Reshaping a nanobody against a methyltransferase domain

An aspartate on one of the target's helices sits cradled by a nanobody loop, which hydrogen-bonds to it largely through its backbone. The target is a methyltransferase type 11 domain-containing protein from Alphaproteobacteria. Every structure here, and every shift in binding, is a computed prediction that no measurement has confirmed.

Target sequence: MTRIWVGSDGATIYSETTVLADRTGGWLVRAGMNRGNARLNGYALDQVHLVPVDRAVEVGFGGAVLLPQLIREAAFVCGVDRSQDVVNAASHRFADAVRVGRAEFRTGLVEDLPLPDSTFDKALSVHTVYFWQSLRAGSAELHRVLKPGGRVVLGFLPKAHMDRMNMPADIFTPREPDEVIAALREAGFSDPEVRRPSTETAWLVVTGTRR

Starting nanobody: EVQLVESGGGVVQPGGSLRLSCAASGFTISDYTMYWYRQAAGIERELIASIGRAGSTYYVDSVKGRFTISRDNSENTMYLQMNSLRAEDTGLYYCARPLDVPPPVPPGNVDGLLYWGQGTLVTVSS

Computed backbone of the complex, before any changes:
């Protein structure tokens, strides 16, 4: 089962893997999707170029797969998710890091981040661009919260691949890599570019630097 | 016990090359982002390169195009190939790994966030 799916109410976005597989075939599908997601997650985090003094923000952190490594390798981590339930779960799971001032979790939208200007060195978001209401507004907010010299990494499946998956159009907005690049450039990121391990990899990351 | 042992330092002419090694023990090197830092006399340690868990590399501008970080997971060893060396590359070179549970530290204090090796000296002089 994919890490991104629609709940029974048709509006809830699930950002962590749950056991929804039936006994006949769901285990194999879940295992294959988890391996593919692990590769994207690992690659996206590598592309952040995290250094120990960094203040990092992950937007749409969901099931918190990346948070353990972020908290270990950065001086400070903020997680922002639109779901209060996701924020509450992360605050409980990482309570020790929150207590000592190494992590913080807030409810918010990428288009209106509950974060001050020029506070973070690195921003990361994986599998979220399909749910942004505005690439322009989200890109502008990521630019605003990053320091000069800060870096953004956005990991996702491009529109060509997502269209083959027949995802619900009222929930998912598939994105072209070029439109994500254009939104980052419009927001003021320099030299936005697509990165992927090989031309045969379905997913990719788009990176950019705030000057 | 986590240990990092650098080697390969020495004296070299400007324009020359050296290859540094960082032998790791007590952990699997590919499970962590690994760093090379250097320290010239009278200044603080500066990051020069990193290699991530998935193998992606990063370089600061002053070494980009001249230095190459790599690792050999079968030998549990990280390398720094240094080409076109300049006098300003002179210093102690350290490899480093994040702590598993880093403490809070004052702003800009990297020393308390990493395990460090002992360093290997590189001298670039005519």
């Amino acid at each position: 089962m994919t890490r991104i799916w629609v709940g029974s109410d048709g509006a809830t976005i699930y950002s962590e893997t749950t056991v929804l597989a039936d006994r006949t075939g769901g285990w194999l599908v879940r295992a294959g999707m988890n391996r593919g997601n692990a590769r994207l997650n690992g690659y996206a985090l590598d592309q952040v170029h995290l250094v120990p003094v960094d203040r990092a923000v992950e937007v749409g952190f969901g099931g918190a797969v990346l948070l353990p490594q972020l908290i270990r390798e950065a001086a400070f981590v903020c997680g922002v998710d639109r779901s209060q339930d996701v924020v509450n779960a992360a605050s409980h799971r990482f309570a020790d890091a929150v207590r000592v001032g190494r992590a913080e979790f807030r409810t918010g939208l990428v288009e209106d981040l509950p974060l001050p200007d020029s506070t973070f060195d690195k921003a990361l978001s994986v599998h979220t661009v399909y749910f942004w209401q505005s690439l322009r507004a989200g890109s502008a907010e990521l630019h605003r919260v990053l320091k000069p010299g800060g870096r953004v990494v956005l990991g996702f499946l491009p529109k060509a691949h997502m269209d083959r998956m027949n995802m619900p159009a009222d929930i998912f907005t598939p994105r072209e890599p070029d439109e994500v690049i254009a939104a980052l450039r419009e927001a003021g990121f320099s030299d936005p570019e697509v990165r992927r391990p090989s031309t045969e990899t379905a997913w990719l990351v788009v990176t950019g630097t705030r000057r | 016990e986590v240990q990092l042992v650098e080697s390969g330092g020495g004296v070299v002419q400007p324009g020359g090359s050296l290859r540094l090694s960082c032998a790791a023990s007590g952990f699997t090197i590919s499970d962590y982002t690994m760093y090379w830092y250097r320290q010239a006399a009278g200044i603080e340690r500066e990051l020069i390169a990193s290699i991530g868990r998935a193998g992606s590399t990063y370089y600061v501008d002053s070494v980009k195009g001249r230095f190459t970080i790599s690792r050999d997971n079968s030998e549990n060893t990280m390398y720094l190939q240094m080409n076109s060396l300049r006098a300003e590359d002179t210093g102690l070179y350290y490899c480093a790994r994040p702590l598993d549970v880093p403490p809070p530290v004052p702003p800009g204090n990297v020393d308390g966030l990493l395990y460090w090796g002992q360093g290997t000296l590189v001298t670039v002089s005519s």

Residues are numbered sequentially along each chain, without an antibody scheme. The aspartate is target Asp46, and the loop around it is CDR2, the second of the nanobody's three binding loops. Nearby, binder Tyr35 in CDR1 and Leu47 in the framework lie against target Val51, while CDR3 covers target Pro52, Arg72 and Glu73. Each step makes substitutions in the parent, the best binder design so far, and is judged against it.

The first step changes glycine 108 to tryptophan and leucine 114 to tyrosine, both in CDR3. By the model, this variant is less likely to bind. In the parent, Gly108 grazes target Val53 and Leu114 rests on target Pro52. The variant cannot be placed reliably on the target. The large rings may be hard to accommodate, but neither can be blamed alone, and the parent stays.

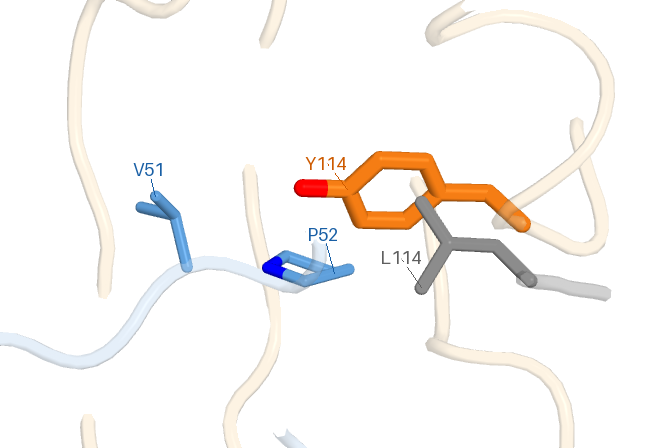
Leucine 114 to tyrosine, with the old side chain in gray, the new one in orange, and target Val51 and Pro52 in blue. Here and below, any dashes link polar atoms that lie close in one sampled model; the description keeps to bonds found in a majority of the models.

Next, proline 98 to tryptophan in CDR3 gives a design that the model finds less likely to bind. Binder Pro98 lies against target Glu73, and its replacement leaves the binding pose uncertain. Proline is compact and restricts the backbone, so either the added bulk or a looser loop could be responsible. The proline is kept.

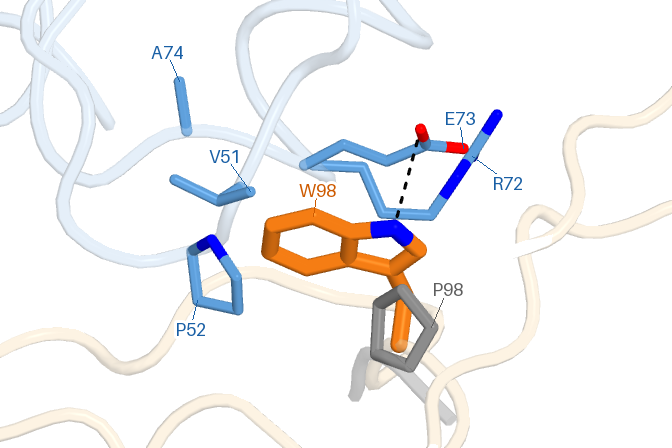
Proline 98 to tryptophan, with target Val51, Pro52, Arg72, Glu73 and Ala74.

In CDR2, arginine 53 to glutamine makes binding less likely in the prediction. Binder Arg53 hydrogen-bonds to target Gln69 and, through its backbone, to target Asp46, but it also sits near the like charge of target Arg72. Glutamine would remove that repulsion, yet no dependable pose emerges. Arginine stays, its reach perhaps worth more than its charge costs.

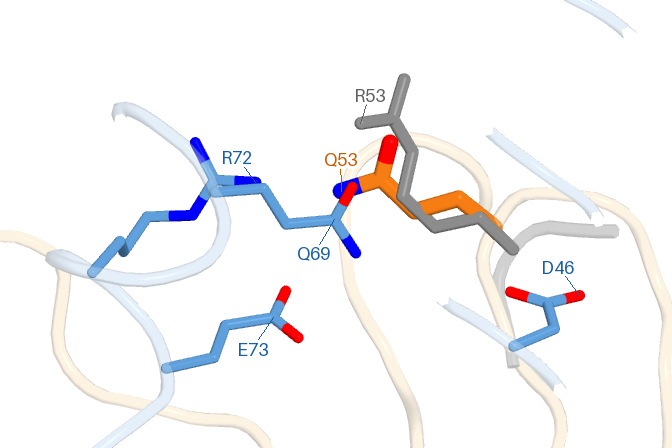
Arginine 53 to glutamine, with target Asp46, Gln69, Arg72 and Glu73.

One position along comes alanine 54 to phenylalanine, and the model rates this design far more likely to bind. Alanine touches only target Asp46. Phenylalanine keeps that contact and the backbone hydrogen bond, and extends over target Gly42. A glycine leaves a shallow, open patch on a helix, which a flat ring is probably well suited to cover. This design becomes the parent.

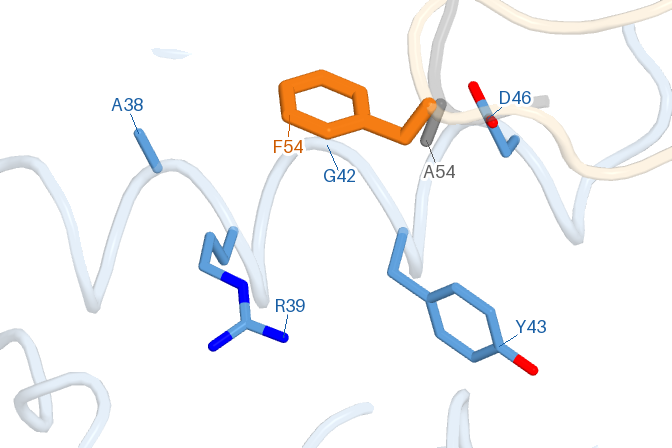
Alanine 54 to phenylalanine, with target Arg39, Gly42, Tyr43 and Asp46.

Threonine 33 to isoleucine in CDR1 is paired with leucine 99 to phenylalanine in CDR3. Together they are predicted to make binding less likely. Isoleucine still touches target Glu73 but has no hydroxyl to preserve threonine's hydrogen bond. Binder position 99 only brushes target Arg72 either way, and binder Pro102 shifts from that arginine to target Ile71. The lost bond is a plausible cause, though it is not isolated. Both substitutions are dropped.

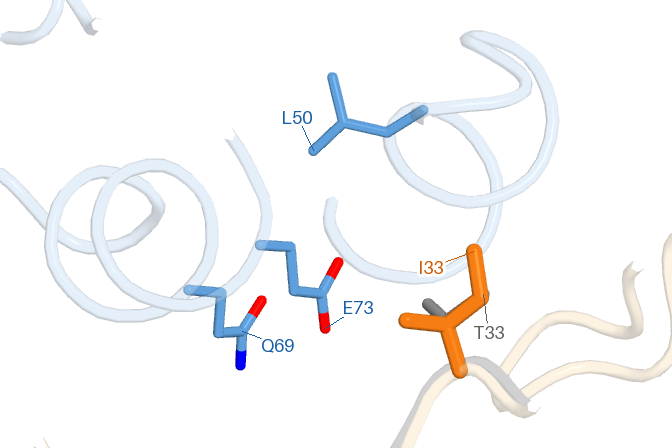
Threonine 33 to isoleucine, with target Leu50, Gln69 and Glu73.

With serine 56 to leucine in CDR2 and glycine 108 to isoleucine in CDR3, the design is far less likely to bind, by the model. The parent's Ser56 hydrogen-bonds to target Asp46 and Gln47, whereas its Gly108 hardly reaches target Val53. Leucine's side chain cannot make such bonds, but with paired substitutions and no trustworthy pose, that explanation is tentative. The parent stands.

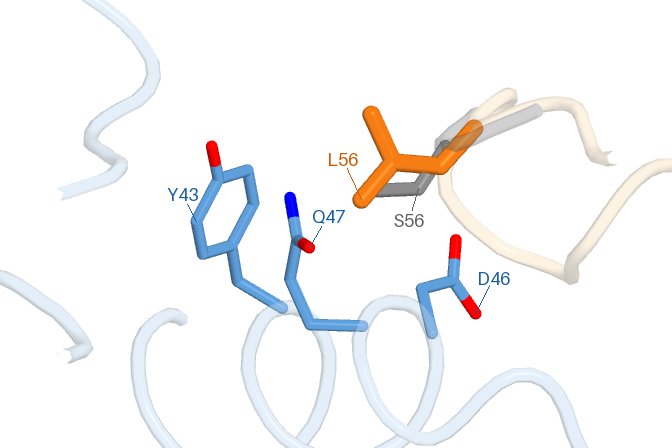
Serine 56 to leucine, with target Tyr43, Asp46 and Gln47.

Valine 101 to lysine, in CDR3, comes out of the model as more likely to bind. Neither residue makes a lasting contact with the target, so the contacts do not explain the gain. Lysine may simply suit a position facing water better than the greasy valine does. The new parent carries Phe54 and Lys101.

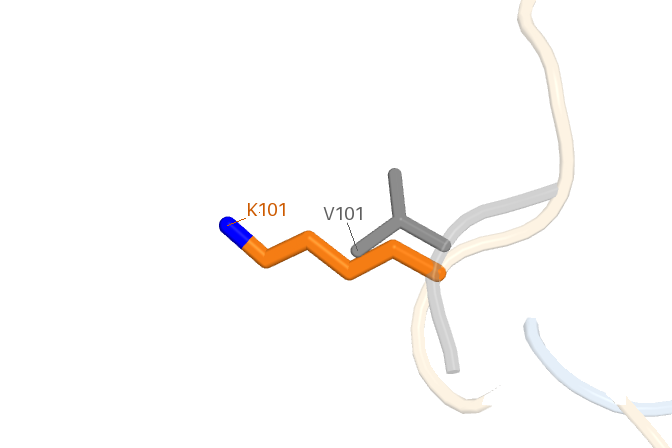
Valine 101 to lysine, with no target residue close enough to draw.

Back in CDR2, phenylalanine 54 to lysine leaves the design less likely to bind in the model. In the current parent, the ring lies against target Tyr43 as well as Gly42 and Asp46. Lysine keeps the backbone bond and the contacts with Gly42 and Asp46, but misses the tyrosine. A thin, flexible chain seems to cover this patch less well, and Phe54 stays.

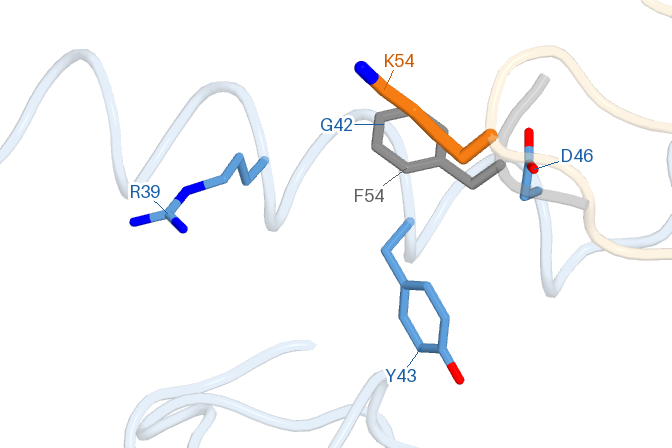
Phenylalanine 54 to lysine, with target Arg39, Gly42, Tyr43 and Asp46.

The next step, aspartate 100 to isoleucine in CDR3, lowers the predicted likelihood of binding. Both residues only skim target Arg72, so direct contacts say little. Aspartate might offer a longer-range attraction to that arginine or help shape its own loop. It remains in the parent.

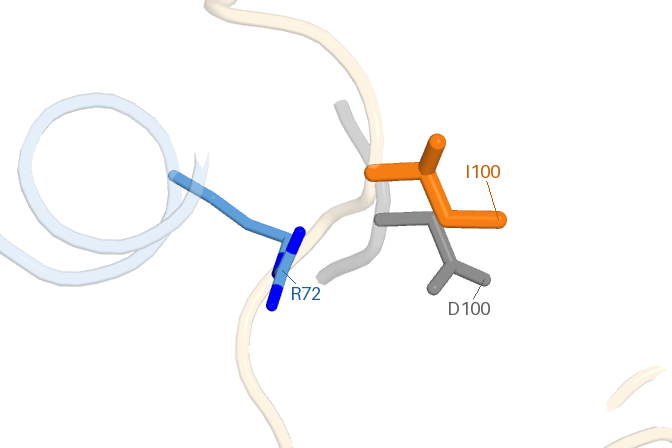
Aspartate 100 to isoleucine, with target Arg72.

After phenylalanine 54 to leucine, the computed verdict is that binding is less likely. Leucine touches the same target residues, Gly42, Tyr43 and Asp46, and keeps the backbone bond, while binder Arg53 even gains contact with target Gln69. The difference presumably lies in the quality of the fit, since a branched side chain offers less flat surface than a ring. Phenylalanine is retained.

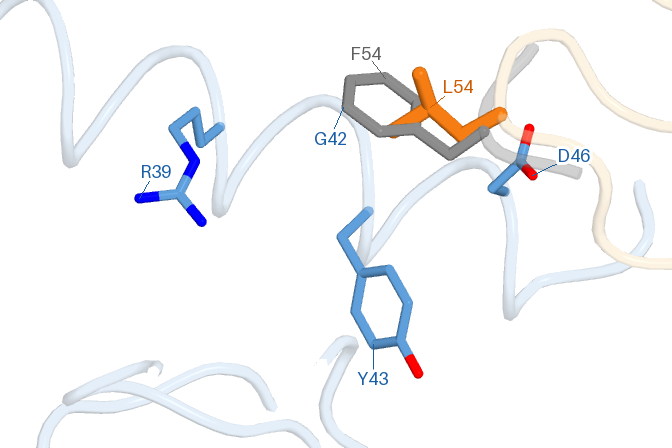
Phenylalanine 54 to leucine, with target Arg39, Gly42, Tyr43 and Asp46.

Glycine 52 to asparagine, also in CDR2, makes the design far less likely to bind according to the model. Binder Gly52 scarcely touches target Asp46, but it leads into the stretch of backbone that holds it. The variant has no reliable pose. There may be no room for a side chain here, or the turn may need glycine's flexibility. The parent is unchanged.

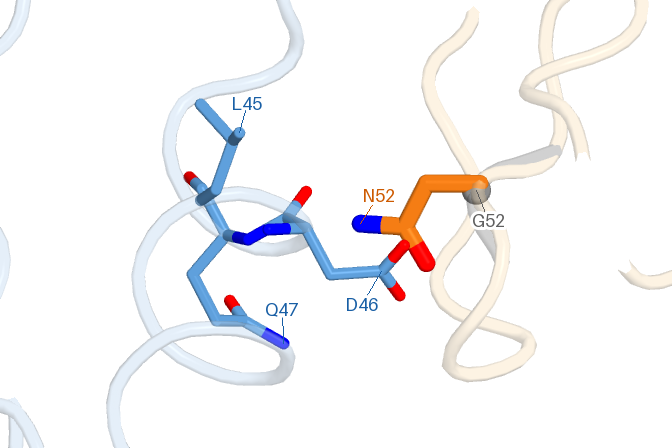
Glycine 52 to asparagine, laid onto the parent's pose, with target Leu45, Asp46 and Gln47.

For leucine 114 to aspartate, the model judges binding far less likely. Leucine sits against target Pro52, while aspartate finds no stable partner. Other CDR3 contacts move too: binder Pro104 leaves target Val100, binder Pro102 trades target Arg72 for Ile71, and binder Pro103 meets target Arg102. A charge seems a poor match for the nonpolar proline ring, and the leucine, which stays, may anchor the whole loop.

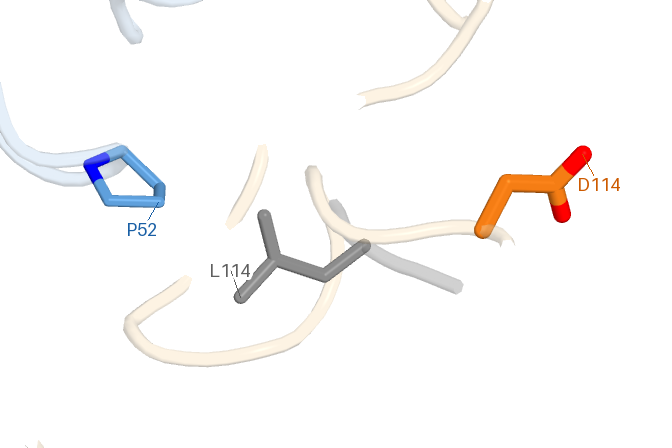
Leucine 114 to aspartate, with target Pro52.

Threonine 33 to alanine and arginine 53 to alanine come together, giving a design predicted to be far less likely to bind. The hydrogen bonds from binder Thr33 to target Glu73 and from binder Arg53 to target Gln69 disappear, although the backbone bond to target Asp46 survives. Binder Tyr35 also loses touch with target Val51. At least one of these polar side chains appears to matter, and both are kept.

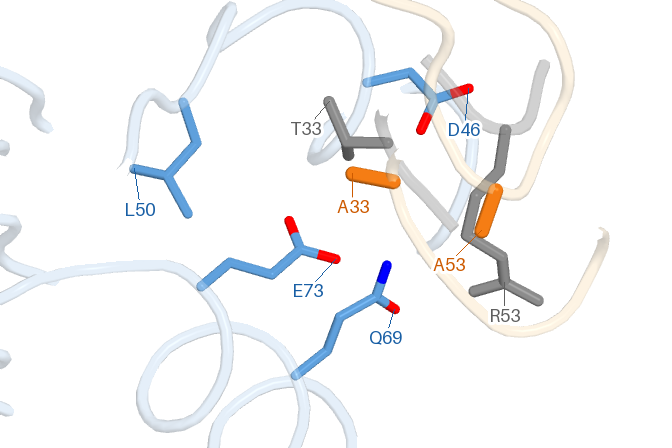
Arginine 53 to alanine and threonine 33 to alanine, with target Asp46, Leu50, Gln69 and Glu73.

Glycine 55 to arginine in CDR2 comes with leucine 99 to serine in CDR3, and the design is more likely to bind, by the model. Binder position 55 keeps its backbone bond to target Asp46, and position 99 still just grazes target Arg72. These unchanged contacts offer no explanation, and neither substitution can take the credit alone. Both join Phe54 and Lys101 in the parent.

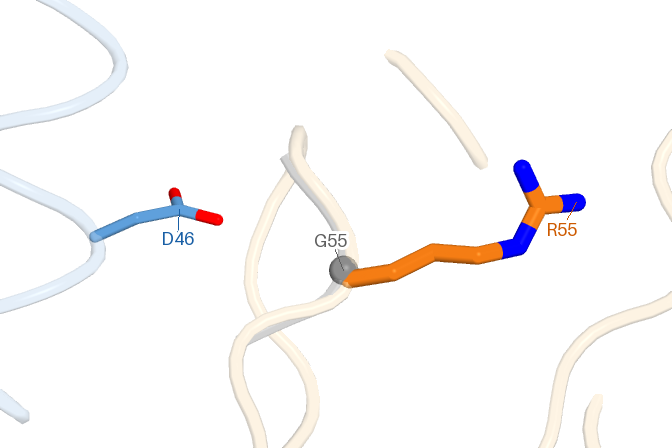
Glycine 55 to arginine, with target Asp46.

Changing serine 56 to lysine makes binding far less likely in the model. In this parent, Ser56 hydrogen-bonds to target Gln47 and His49, and its backbone bonds to target Asp46. Lysine leans on Asp46 and His49 but makes none of those bonds, and it brings a positive charge close to target Arg195. Lost bonds and repulsion probably both contribute, and serine stays.

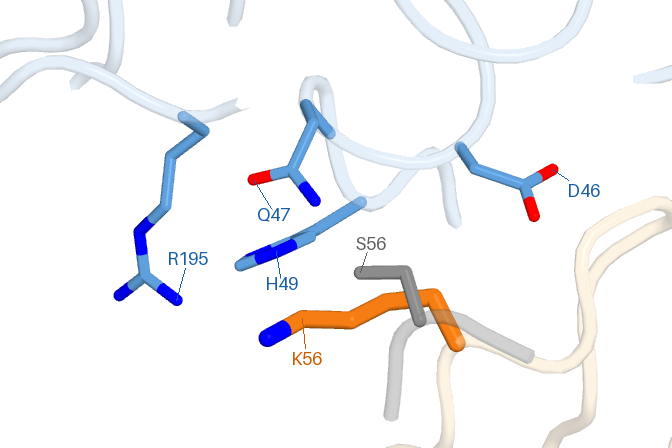
Serine 56 to lysine, with target Asp46, Gln47, His49 and Arg195.

Phenylalanine 54 to alanine restores the starting residue, and the model finds the result far less likely to bind. Alanine holds on to target Asp46 but gives up Gly42 and Tyr43, and binder Arg53 again sits near the positive target Arg72. The substitutions added since evidently do not make up for the ring, which is kept.

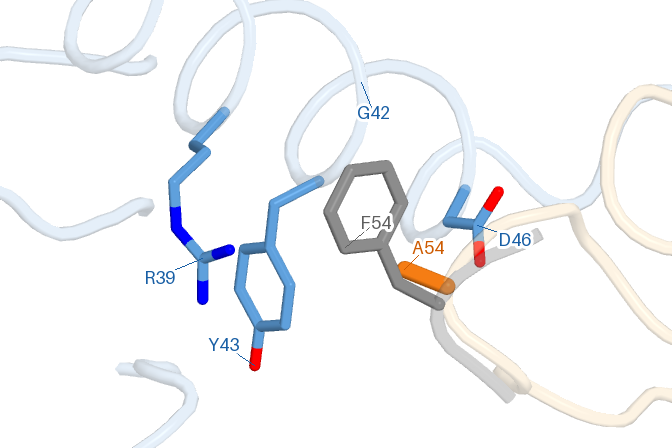
Phenylalanine 54 to alanine, with target Arg39, Gly42, Tyr43 and Asp46.

With serine 56 to arginine, binding is predicted to be far less likely. Arginine manages a hydrogen bond to target His49, but loses serine's bonds to Asp46 and Gln47 and approaches the like charges of target Arg151 and Arg195. Binder Arg55 also loses its backbone bond to Asp46, and binder Tyr35 comes away from target Val51. As with lysine, a long, positive side chain seems to disturb a spot that serine fits neatly. The parent stands.

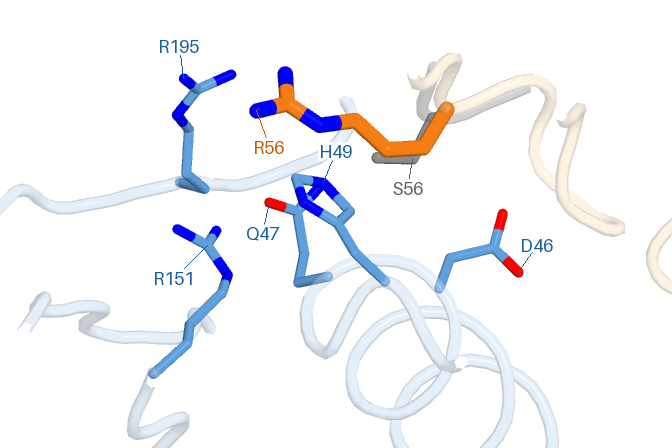
Serine 56 to arginine, with target Asp46, Gln47, His49, Arg151 and Arg195.

The best design overall combines alanine 54 to phenylalanine, glycine 55 to arginine, leucine 99 to serine and valine 101 to lysine. By the model it is far more likely to bind than the starting nanobody, and its interface is predicted with confidence.

Final nanobody: EVQLVESGGGVVQPGGSLRLSCAASGFTISDYTMYWYRQAAGIERELIASIGRFRSTYYVDSVKGRFTISRDNSENTMYLQMNSLRAEDTGLYYCARPSDKPPPVPPGNVDGLLYWGQGTLVTVSS

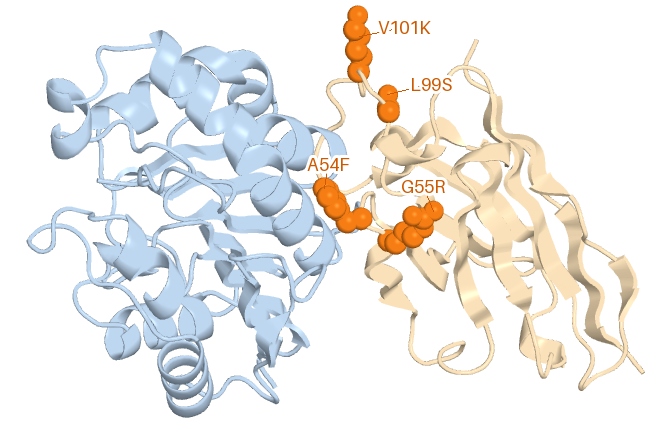
The whole final complex, with the target in pale blue, the binder in pale orange, and the side chains that differ from the start as orange spheres.

For this target, the predictions favor a CDR2 whose backbone, from binder positions 53 to 56, hydrogen-bonds to target Asp46. Position 54 does best with a flat aromatic ring over target Gly42 and Tyr43, ahead of leucine, lysine or alanine. Position 52 favors glycine over asparagine, and position 56 a small, polar serine that can bond to target Gln47 and His49. Long, positive side chains at 56 are best avoided, as they lose hydrogen bonds and approach the target's arginines.

The predictions also favor nonpolar cover for target Val51 and Pro52, supplied by binder Tyr35, Leu47, Val110, Leu113 and Leu114, and they disfavor a negative charge at 114. Binder Pro98, Asp100 and Arg53 are worth keeping. So, more tentatively, is Thr33, which is only changed in pairs and whose bond to target Glu73 is not among the final contacts. Polar residues at binder positions 55, 99 and 101 accompany predicted gains without making new contacts, and only Lys101 shows that benefit on its own.